Designing a minibinder against an AAA+ ATPase domain-containing protein

A leucine near the C-terminus of the target, an AAA+ ATPase domain-containing protein, stands out because the first and third helices of the starting 65-residue minibinder converge on it. All structures here are computed, and each verdict comes from a predicted assessment of the interface, not a measured affinity.

Target sequence: MENNEKTIIPRAYTYEDLARKKYKTIDLSPQWAEHLGEVERSGTLLIYGDSGHGKTTYALQLMKELCQKEKVLYNSLEEYGSKSLLVNLDRYGLKQYHKRYTLQKENIDKMMLRLDRPQQPKIVFIDSIQECFDGKPARLYNKLIEAFPNTLFIGISQTDSKGNPKGAVANKFYWLSQNRIFVKDFRAYIEKTRTGANELEPYLISSEKAQEREFKLLKTS

Starting binder: MIDPAALGLTEAEFRAIVKEHRRIVMGERAFRISERNGATFRRYTPAFREYIERQAAKVRRRRAA

Predicted structure:
């Protein structure tokens, strides 16, 4: 007579098991859907690049898009000083969505405690990964994803001198994010995608600033 | 849309100029990624038009020696 036993290893999925699964994606406007494809409500996105190239601008533009229909937590560890952040929120049109987002300055331990409370936003920006996970091992990426399987984390990362994301956790974002987004000269390039994002043309963060940078780069050529 | 023949360029010359434009604008990292992904950078900006006209003029001068 067989009895009920706990298994340590779950049953493997067949193709038909996966085909029956309902995949939860974010509802994006046509422009953003063309750029990012069908973004899942779990796991991570990575936005990375050098300072002064438009990473924060891109992140706030994406936040505005998401706030059309979603609640967002923006964890701003790099832009300390409430007036500077307020100026940017106003500049990028986020004042009108103030009921759709909360702003915090929390390291990873405090952020996880907050997210463990009821009725928290399920889309979380981390600006930046280096500040949020300062001194933390790479496995904390896995811990975060496993603890909040229905939350999308959007990580903003600094780069080292070789242009790679700085640090162990940022490296996990680099390899494991559903979209890897490289920002340069006010253009956002899809470097790697699992969601059918547009790898062929960059998203223009600022057409004016991107054009100015392009003219400067081409001036002597 | 830019017609290479109107600029006095072969298809090969045009593709080389477009590729170099992409390299300059995107920088080394994004350019290497775009090449791996097969991206063509299909948006023709005013800056690109100025650039292609200058490069085409250089090509024509070399031929007219």
């Amino acid at each position: 007579m067989e009895n009920n036993e706990k298994t340590i290893i779950p049953r493997a999925y067949t193709y038909e098991d996966l085909a029956r699964k309902k995949y939860k994606t974010i509802d994006l406007s046509p422009q953003w859907a063309e750029h990012l494809g069908e973004v899942e409500r779990s796991g991570t996105l990575l936005i990375y690049g050098d300072s002064g190239h438009g990473k924060t601008t891109y992140a706030l533009q994406l936040m505005k898009e998401l706030c059309q229909k979603e609640k967002v937590l923006y964890n701003s560890l790099e832009e300390y000083g409430s007036k500077s952040l307020l100026v940017n929120l106003d500049r990028y049109g986020l004042k009108q969505y103030h009921k759709r987002y909360t702003l915090q300055k929390e390291n990873i331990d405090k952020m996880m405690l907050r997210l463990d409370r009821p009725q928290q936003p399920k889309i979380v920006f981390i600006d930046s990964i280096q500040e949020c996970f300062d001194g933390k091992p790479a496995r904390l990426y896995n811990k975060l994803i496993e603890a909040f399987p229905n939350t999308l984390f959007i990580g903003i990362s600094q780069t080292d001198s070789k242009g790679n994301p700085k640090g162990a956790v940022a490296n996990k974002f680099y390899w494991l994010s559903q979209n890897r987004i490289f920002v340069k000269d006010f253009r956002a390039y899809i470097e790697k995608t699992r969601t059918g994002a547009n790898e062929l043309e960059p998203y223009l963060i600022s057409s004016e600033k991107a054009q100015e940078r392009e003219f400067k780069l081409l001036k002597t050529s | 849309m830019i017609d290479p023949a109107a600029l006095g360029l072969t298809e090969a010359e045009f593709r080389a100029i477009v590729k170099e434009h992409r390299r300059i604008v995107m920088g080394e990292r994004a350019f290497r990624i775009s090449e791996r992904n097969g991206a063509t950078f299909r948006r023709y900006t005013p800056a690109f038009r100025e650039y292609i006209e200058r490069q085409a003029a250089k090509v024509r001068r070399r031929r007219a020696a």

That leucine is Leu218. The target helix carrying it, along with Glu214, Phe215 and Leu217, meets binder residues including His21, Ile24, Val25, Ala47 and Tyr51. Binder helix 2 lies against the target's strands, with its Arg29 reaching target Tyr48 and Phe182, and the binder loop that follows runs past target Leu200. Each trial makes substitutions in the working design, meaning the best binder so far, and is judged against it.

Trial 1, R29L+R36N, is predicted to bind more weakly. Binder Arg29 hydrogen bonds to target Tyr48, Asn164, Tyr174 and the Gly163 backbone, which a leucine side chain cannot do. Asn36 removes a positive charge near target Arg180 but finds no steady partner. The lost hydrogen bonds probably outweigh any relief from repulsion.

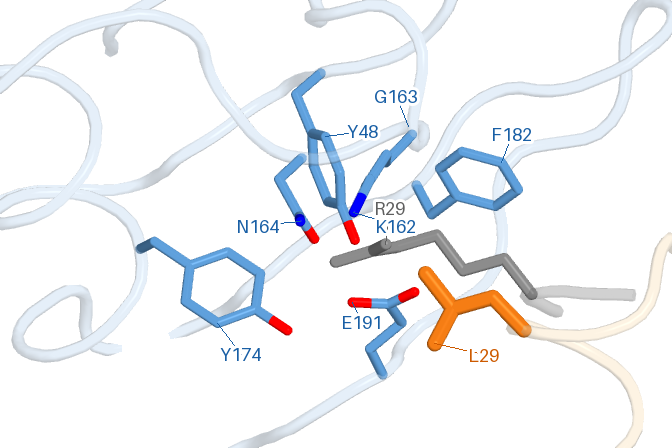
R29L beside target Tyr48, Asn164 and Tyr174, with the old side chain gray, the new one orange and target residues blue. Throughout, dashed lines are the polar contacts of just the one model drawn; a bond that most other predictions lack is treated as absent in the text.

Trial 2, H21M+R42P, is predicted to bind more tightly. In binder helix 1, Met21 gives up histidine's hydrogen bond to target Glu214 but stays against Leu218. Binder position 42 has no steady contact before or after. Methionine may suit the leucine better, or proline may stiffen the loop, but the contacts do not settle it. Both enter the working design.

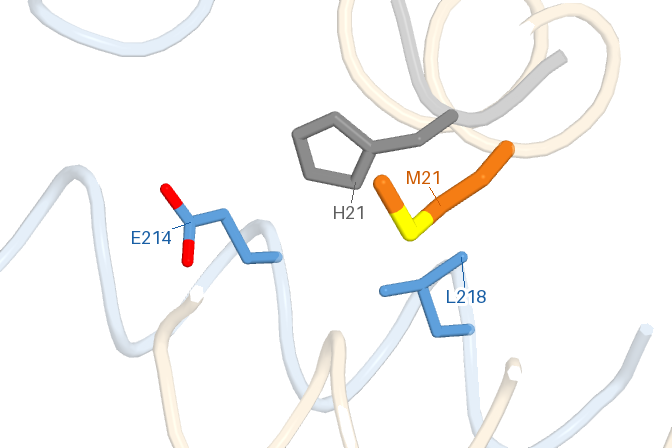
H21M with target Glu214 and Leu218.

In trial 3, M26D+R29V, predicted affinity is far lower. Binder Met26 had rested on target Tyr189, and Arg29 had bonded to target Tyr48 and the Lys162 to Asn164 loop. The variant cannot be placed reliably, so I can only infer that a carboxylate and a short branched side chain are poor replacements.

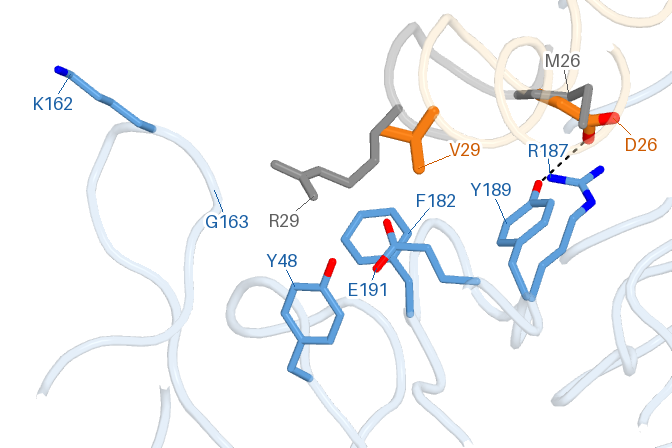
M26D+R29V near target Tyr48, Phe182 and Tyr189.

Trial 4 makes I24A+M26Q, which is predicted to diminish binding sharply. Binder Ile24 had covered target Leu217, Leu218 and Ser221, whereas alanine hardly reaches Leu217. The more polar Gln26 only grazes target Tyr189 and Lys184. Helix 1 appears to need its hydrophobic contacts, though either substitution could dominate the loss.

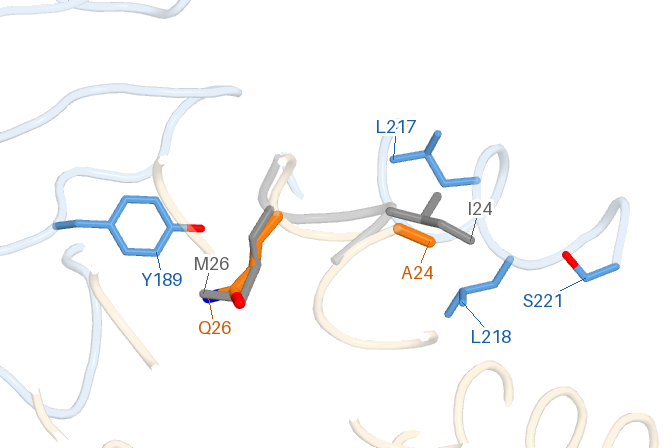
I24A+M26Q with target Tyr189, Leu217, Leu218 and Ser221.

For trial 5, R29W alone, the predicted effect is negative. Tryptophan still hydrogen bonds to target Tyr48 and lies against Phe182, but arginine's bonds to Asn164 and the backbones of Lys162 and Gly163 disappear. This suggests that engaging the aromatics is not enough, and that the target loop matters too.

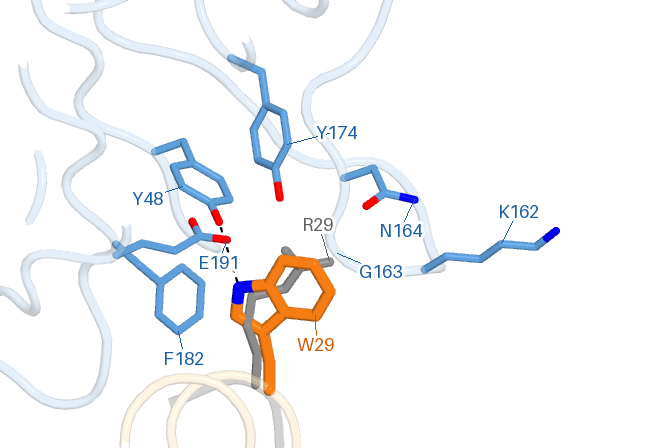
R29W among target Tyr48, Lys162, Gly163, Asn164 and Phe182.

Trial 6, F48M, is predicted to boost binding. In binder helix 3, Phe48 had touched target Glu214 and Leu218. Methionine touches only Glu214, but binder Val25 and Thr45 now settle against that glutamate too. A flexible side chain may let its neighbors fit more closely than the ring did. Met48 is carried forward.

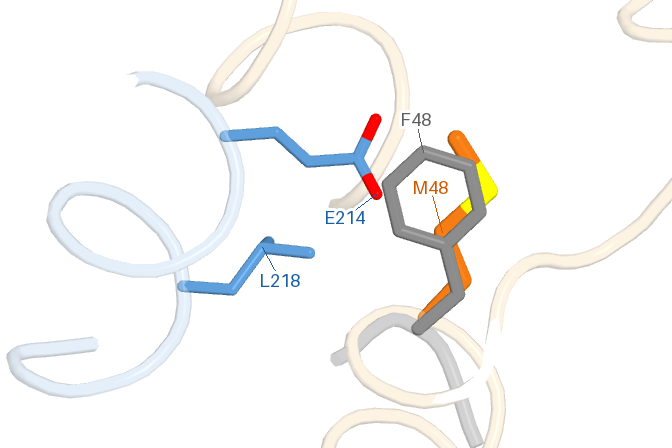
F48M next to target Glu214 and Leu218.

Trial 7, A30G+T40S, is predicted to be advantageous. Gly30 in helix 2 surrenders alanine's packing against target Phe182 and Tyr189. In the loop, Ser40 forms a main-chain hydrogen bond with the backbone of target Leu200, which threonine only brushed, and binder Asn37 switches its backbone partner from target Glu199 to Glu191. The smaller residues may let this segment reseat. Both are kept.

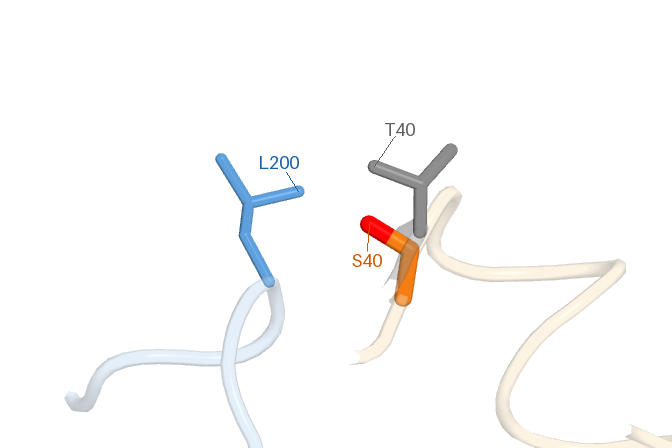
T40S alongside target Leu200.

With G38Y in trial 8, predicted affinity is much lower. The tyrosine makes fuller contact with target Leu200 than glycine did, but binder Ser40 loses its backbone bond to that residue. Glycine can adopt backbone angles that other residues resist, so the loop may depend on it for its shape.

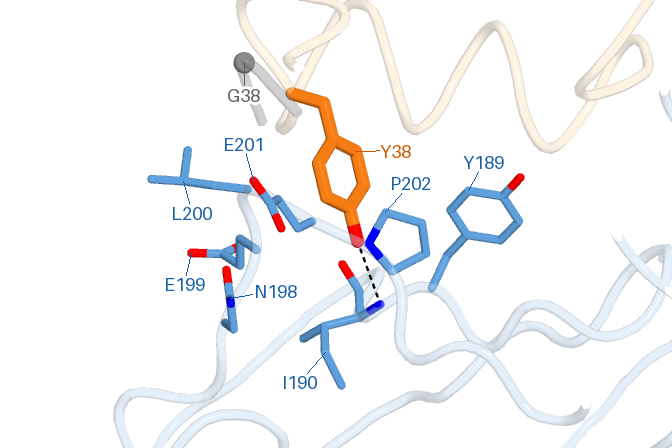
G38Y near target Glu199, Leu200, Glu201 and Pro202.

Trial 9, I24K+F41N, is predicted to be damaging. Lys24 retains contact with target Leu218 but not Leu217, and Asn41 loses the ring's contact with target Arg187. The backbone bond from binder Ser40 also goes. Making both positions polar plausibly loosens helix 1 and the loop together.

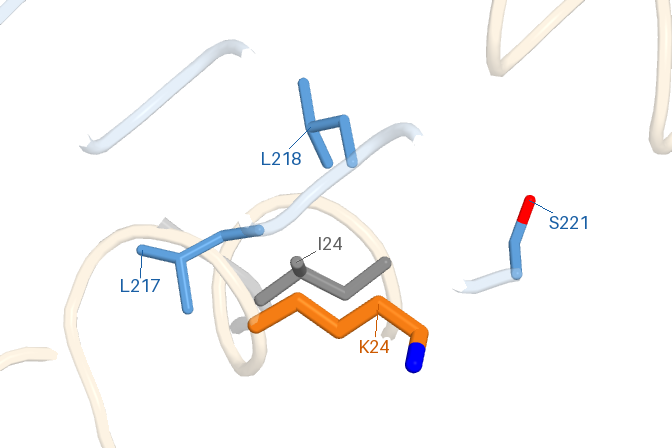
I24K facing target Leu217, Leu218 and Ser221.

Trial 10 pairs R29F+T45D and is predicted to bind far more weakly. No dependable model of this complex emerges, leaving only chemical reasoning. Phenylalanine cannot supply arginine's hydrogen bonds, and aspartate puts a negative charge where binder Thr45 had hydrogen bonded to the acidic target Glu214.

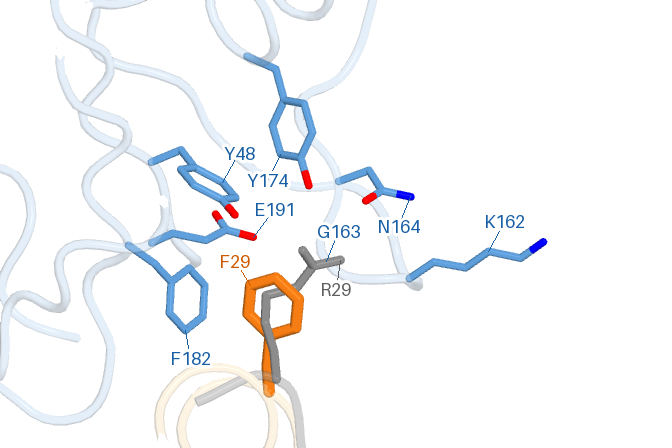
R29F with target Tyr48, Asn164 and Phe182.

Trial 11, F41E+A47T, is predicted to be tolerated, with essentially no change. Glu41 loses contact with target Arg187, while Thr47 in helix 3 extends alanine's contact with target Phe215 to Glu214 and Leu218. A loss and a gain may cancel, or both may be minor. The working design stays as it is.

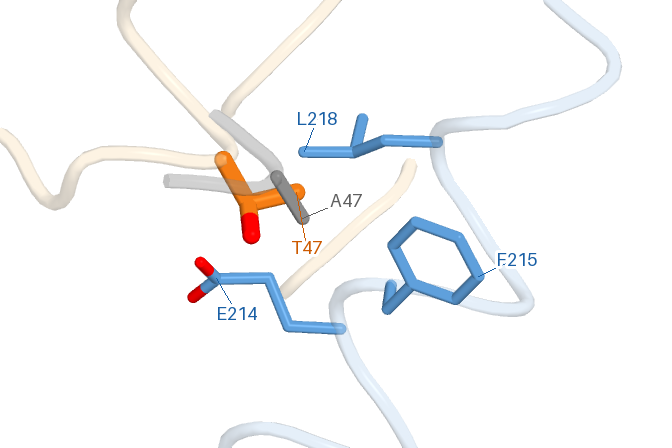
A47T against target Glu214, Phe215 and Leu218.

The predicted effect of trial 12, V25A+P42R, is strongly negative. Binder Val25 had sat against target Glu214 and Leu218, which alanine merely skims. Arg42 gains a salt bridge to target Glu201, yet the binder's bonds to the backbones of target Glu191 and Leu200 vanish. The new charge pair apparently cannot offset lost packing and a disturbed loop.

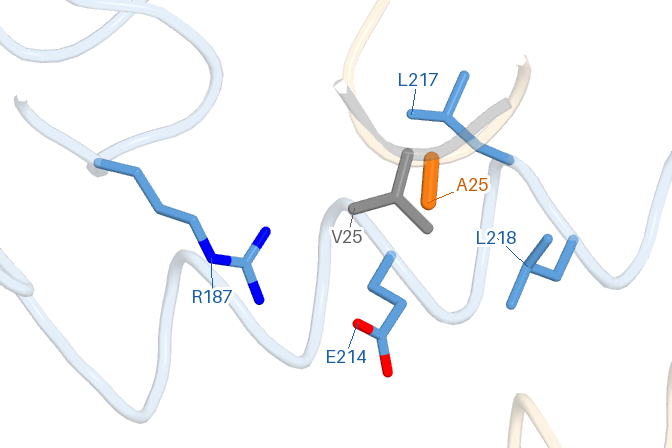
V25A near target Glu214, Leu217 and Leu218.

Trial 13, R29L+P42Y, is predicted to diminish binding greatly. Leu29 contacts target Tyr48 and Phe182 but makes none of arginine's hydrogen bonds. Tyr42 loses proline's contact with target Glu201, and neighboring binder residues Ser40 and Phe41 lose their holds on target Leu200 and Arg187. Both regions probably contribute.

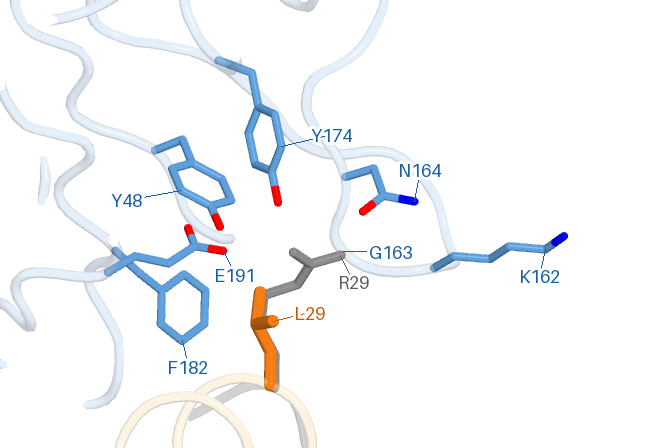
R29L among target Tyr48, Gly163, Asn164 and Phe182.

In trial 14, N37D+A39V, the design is predicted to bind much more weakly. Binder Asn37 had hydrogen bonded to the backbones of target Ile190 and Glu191. Aspartate lacks the amide donor, which may explain why those bonds go. Val39, although larger than alanine, also loses its contact with target Leu200.

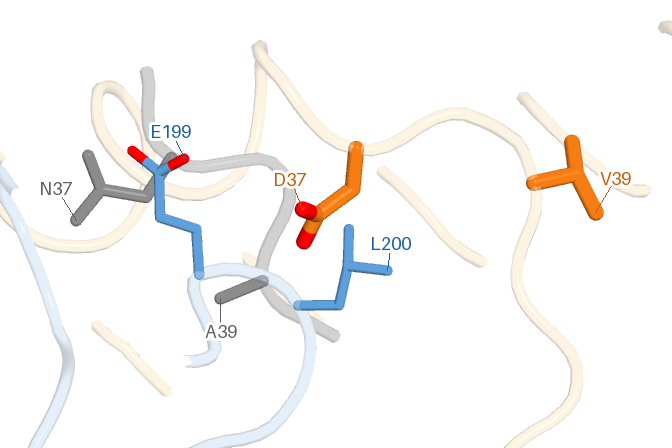
N37D+A39V by target Glu199 and Leu200, with the old binder laid onto the new pose.

Trial 15, V25W+F41W, is predicted to be very damaging. Trp25 finds hydrogen bonds to target Lys184 and Glu214, but binder positions 21, 24 and 25 all come off target Leu218. Trp41 makes only glancing contact with target Arg187. My reading is that the added bulk displaces helix 1.

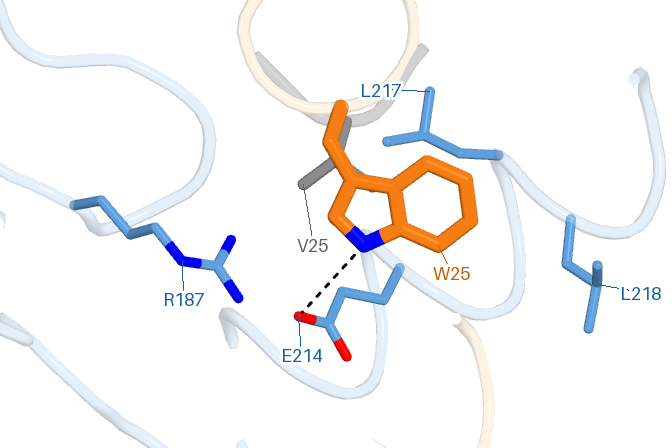
V25W with target Arg187, Glu214, Leu217 and Leu218.

Trial 16 tests V25L+R29K, and predicted affinity is lower. Leu25 keeps valine's contacts and adds target Leu217. Lys29 preserves bonds to target Tyr48, Asn164 and Gly163 but misses the Lys162 backbone. An amine may span this site less well than arginine's broad guanidinium group, although the leucine could also be responsible.

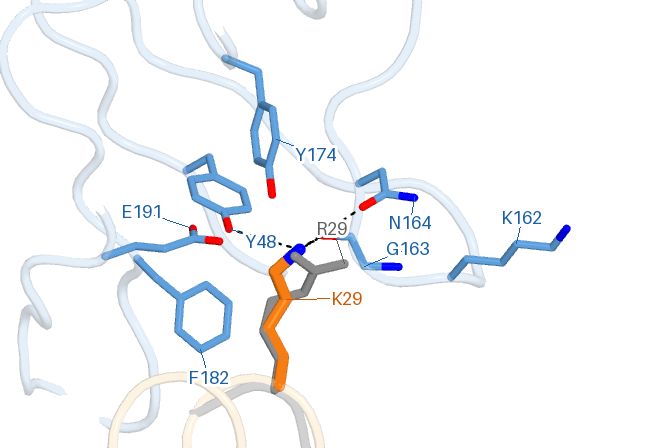
R29K beside target Tyr48, Lys162, Gly163 and Asn164.

Trial 17, R54F+Q55T, is predicted to bind more weakly. Binder Arg54 in helix 3 had hydrogen bonded to the backbone of target Leu218, perhaps capping the end of that helix, while Gln55 was only at the fringe of target Ser221. Neither replacement makes a steady contact, and binder Tyr51 slips off Ser221.

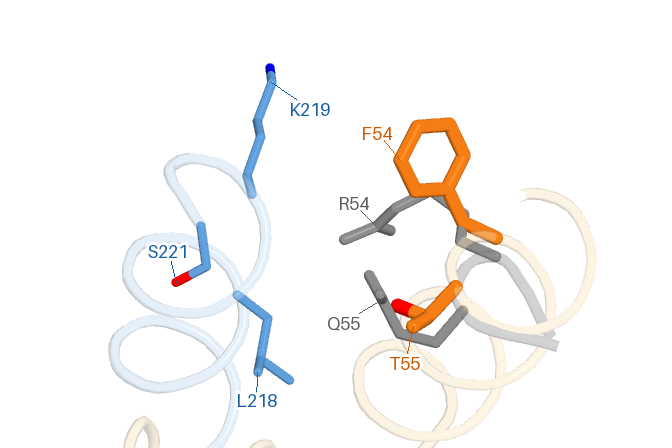
R54F+Q55T near target Leu218, Lys219 and Ser221.

For trial 18, G27W+R29L, the predicted effect is large and negative. Binder Gly27, in the turn before helix 2, had lightly touched target Lys184. The variant's placement is uncertain, but leucine cannot reproduce arginine's hydrogen bonds, and tryptophan may strain or crowd the turn.

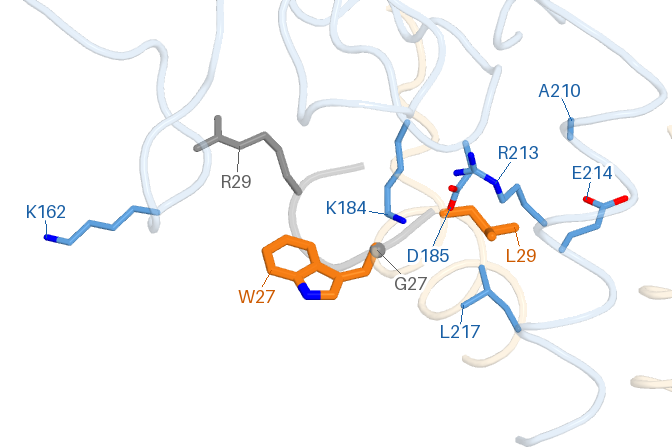
G27W+R29L laid onto the earlier design's pose, with target residues including Lys162, Lys184 and Asp185.

The best design overall is the one from trial 7, carrying H21M+A30G+T40S+R42P+F48M. It is predicted to bind far more tightly than the starting binder, and its interface is modelled with confidence.

Final binder: MIDPAALGLTEAEFRAIVKEMRRIVMGERGFRISERNGASFPRYTPAMREYIERQAAKVRRRRAA

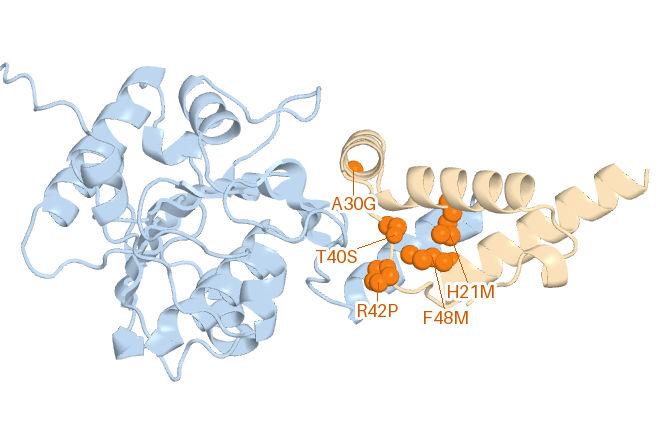
The final complex, with the target pale blue, the binder pale orange and side chains that differ from the start as orange spheres.

Against this target, the predictions favor arginine at binder position 29, where it can lie against target Tyr48 and Phe182 while hydrogen bonding to the Lys162 to Asn164 loop. Every variant lacking it fares worse, though only tryptophan is tested alone. They also favor moderately sized hydrophobic side chains on helix 1, with binder Met21, Ile24 and Val25 around target Leu218 and binder Met26 on target Tyr189. Methionine is preferred to phenylalanine at binder position 48. The favored design keeps hydrogen bond donors at binder Thr45 and Arg54 for target Glu214 and the Leu218 backbone.

Along helix 2 and the following loop, the predictions favor a close approach to the target's backbone, with an amide at binder position 37, small residues at 30 and 38 to 40, and proline at 42. Much of that evidence comes from paired substitutions. Binder positions 41 and 47 show some latitude when changed together. The changes to avoid are a bulky ring at 38 and, as far as the pairs can tell, much smaller or larger residues at 25, polar or truncated replacements at 24 and 26, and any new side-chain contact that costs the backbone bond to target Leu200.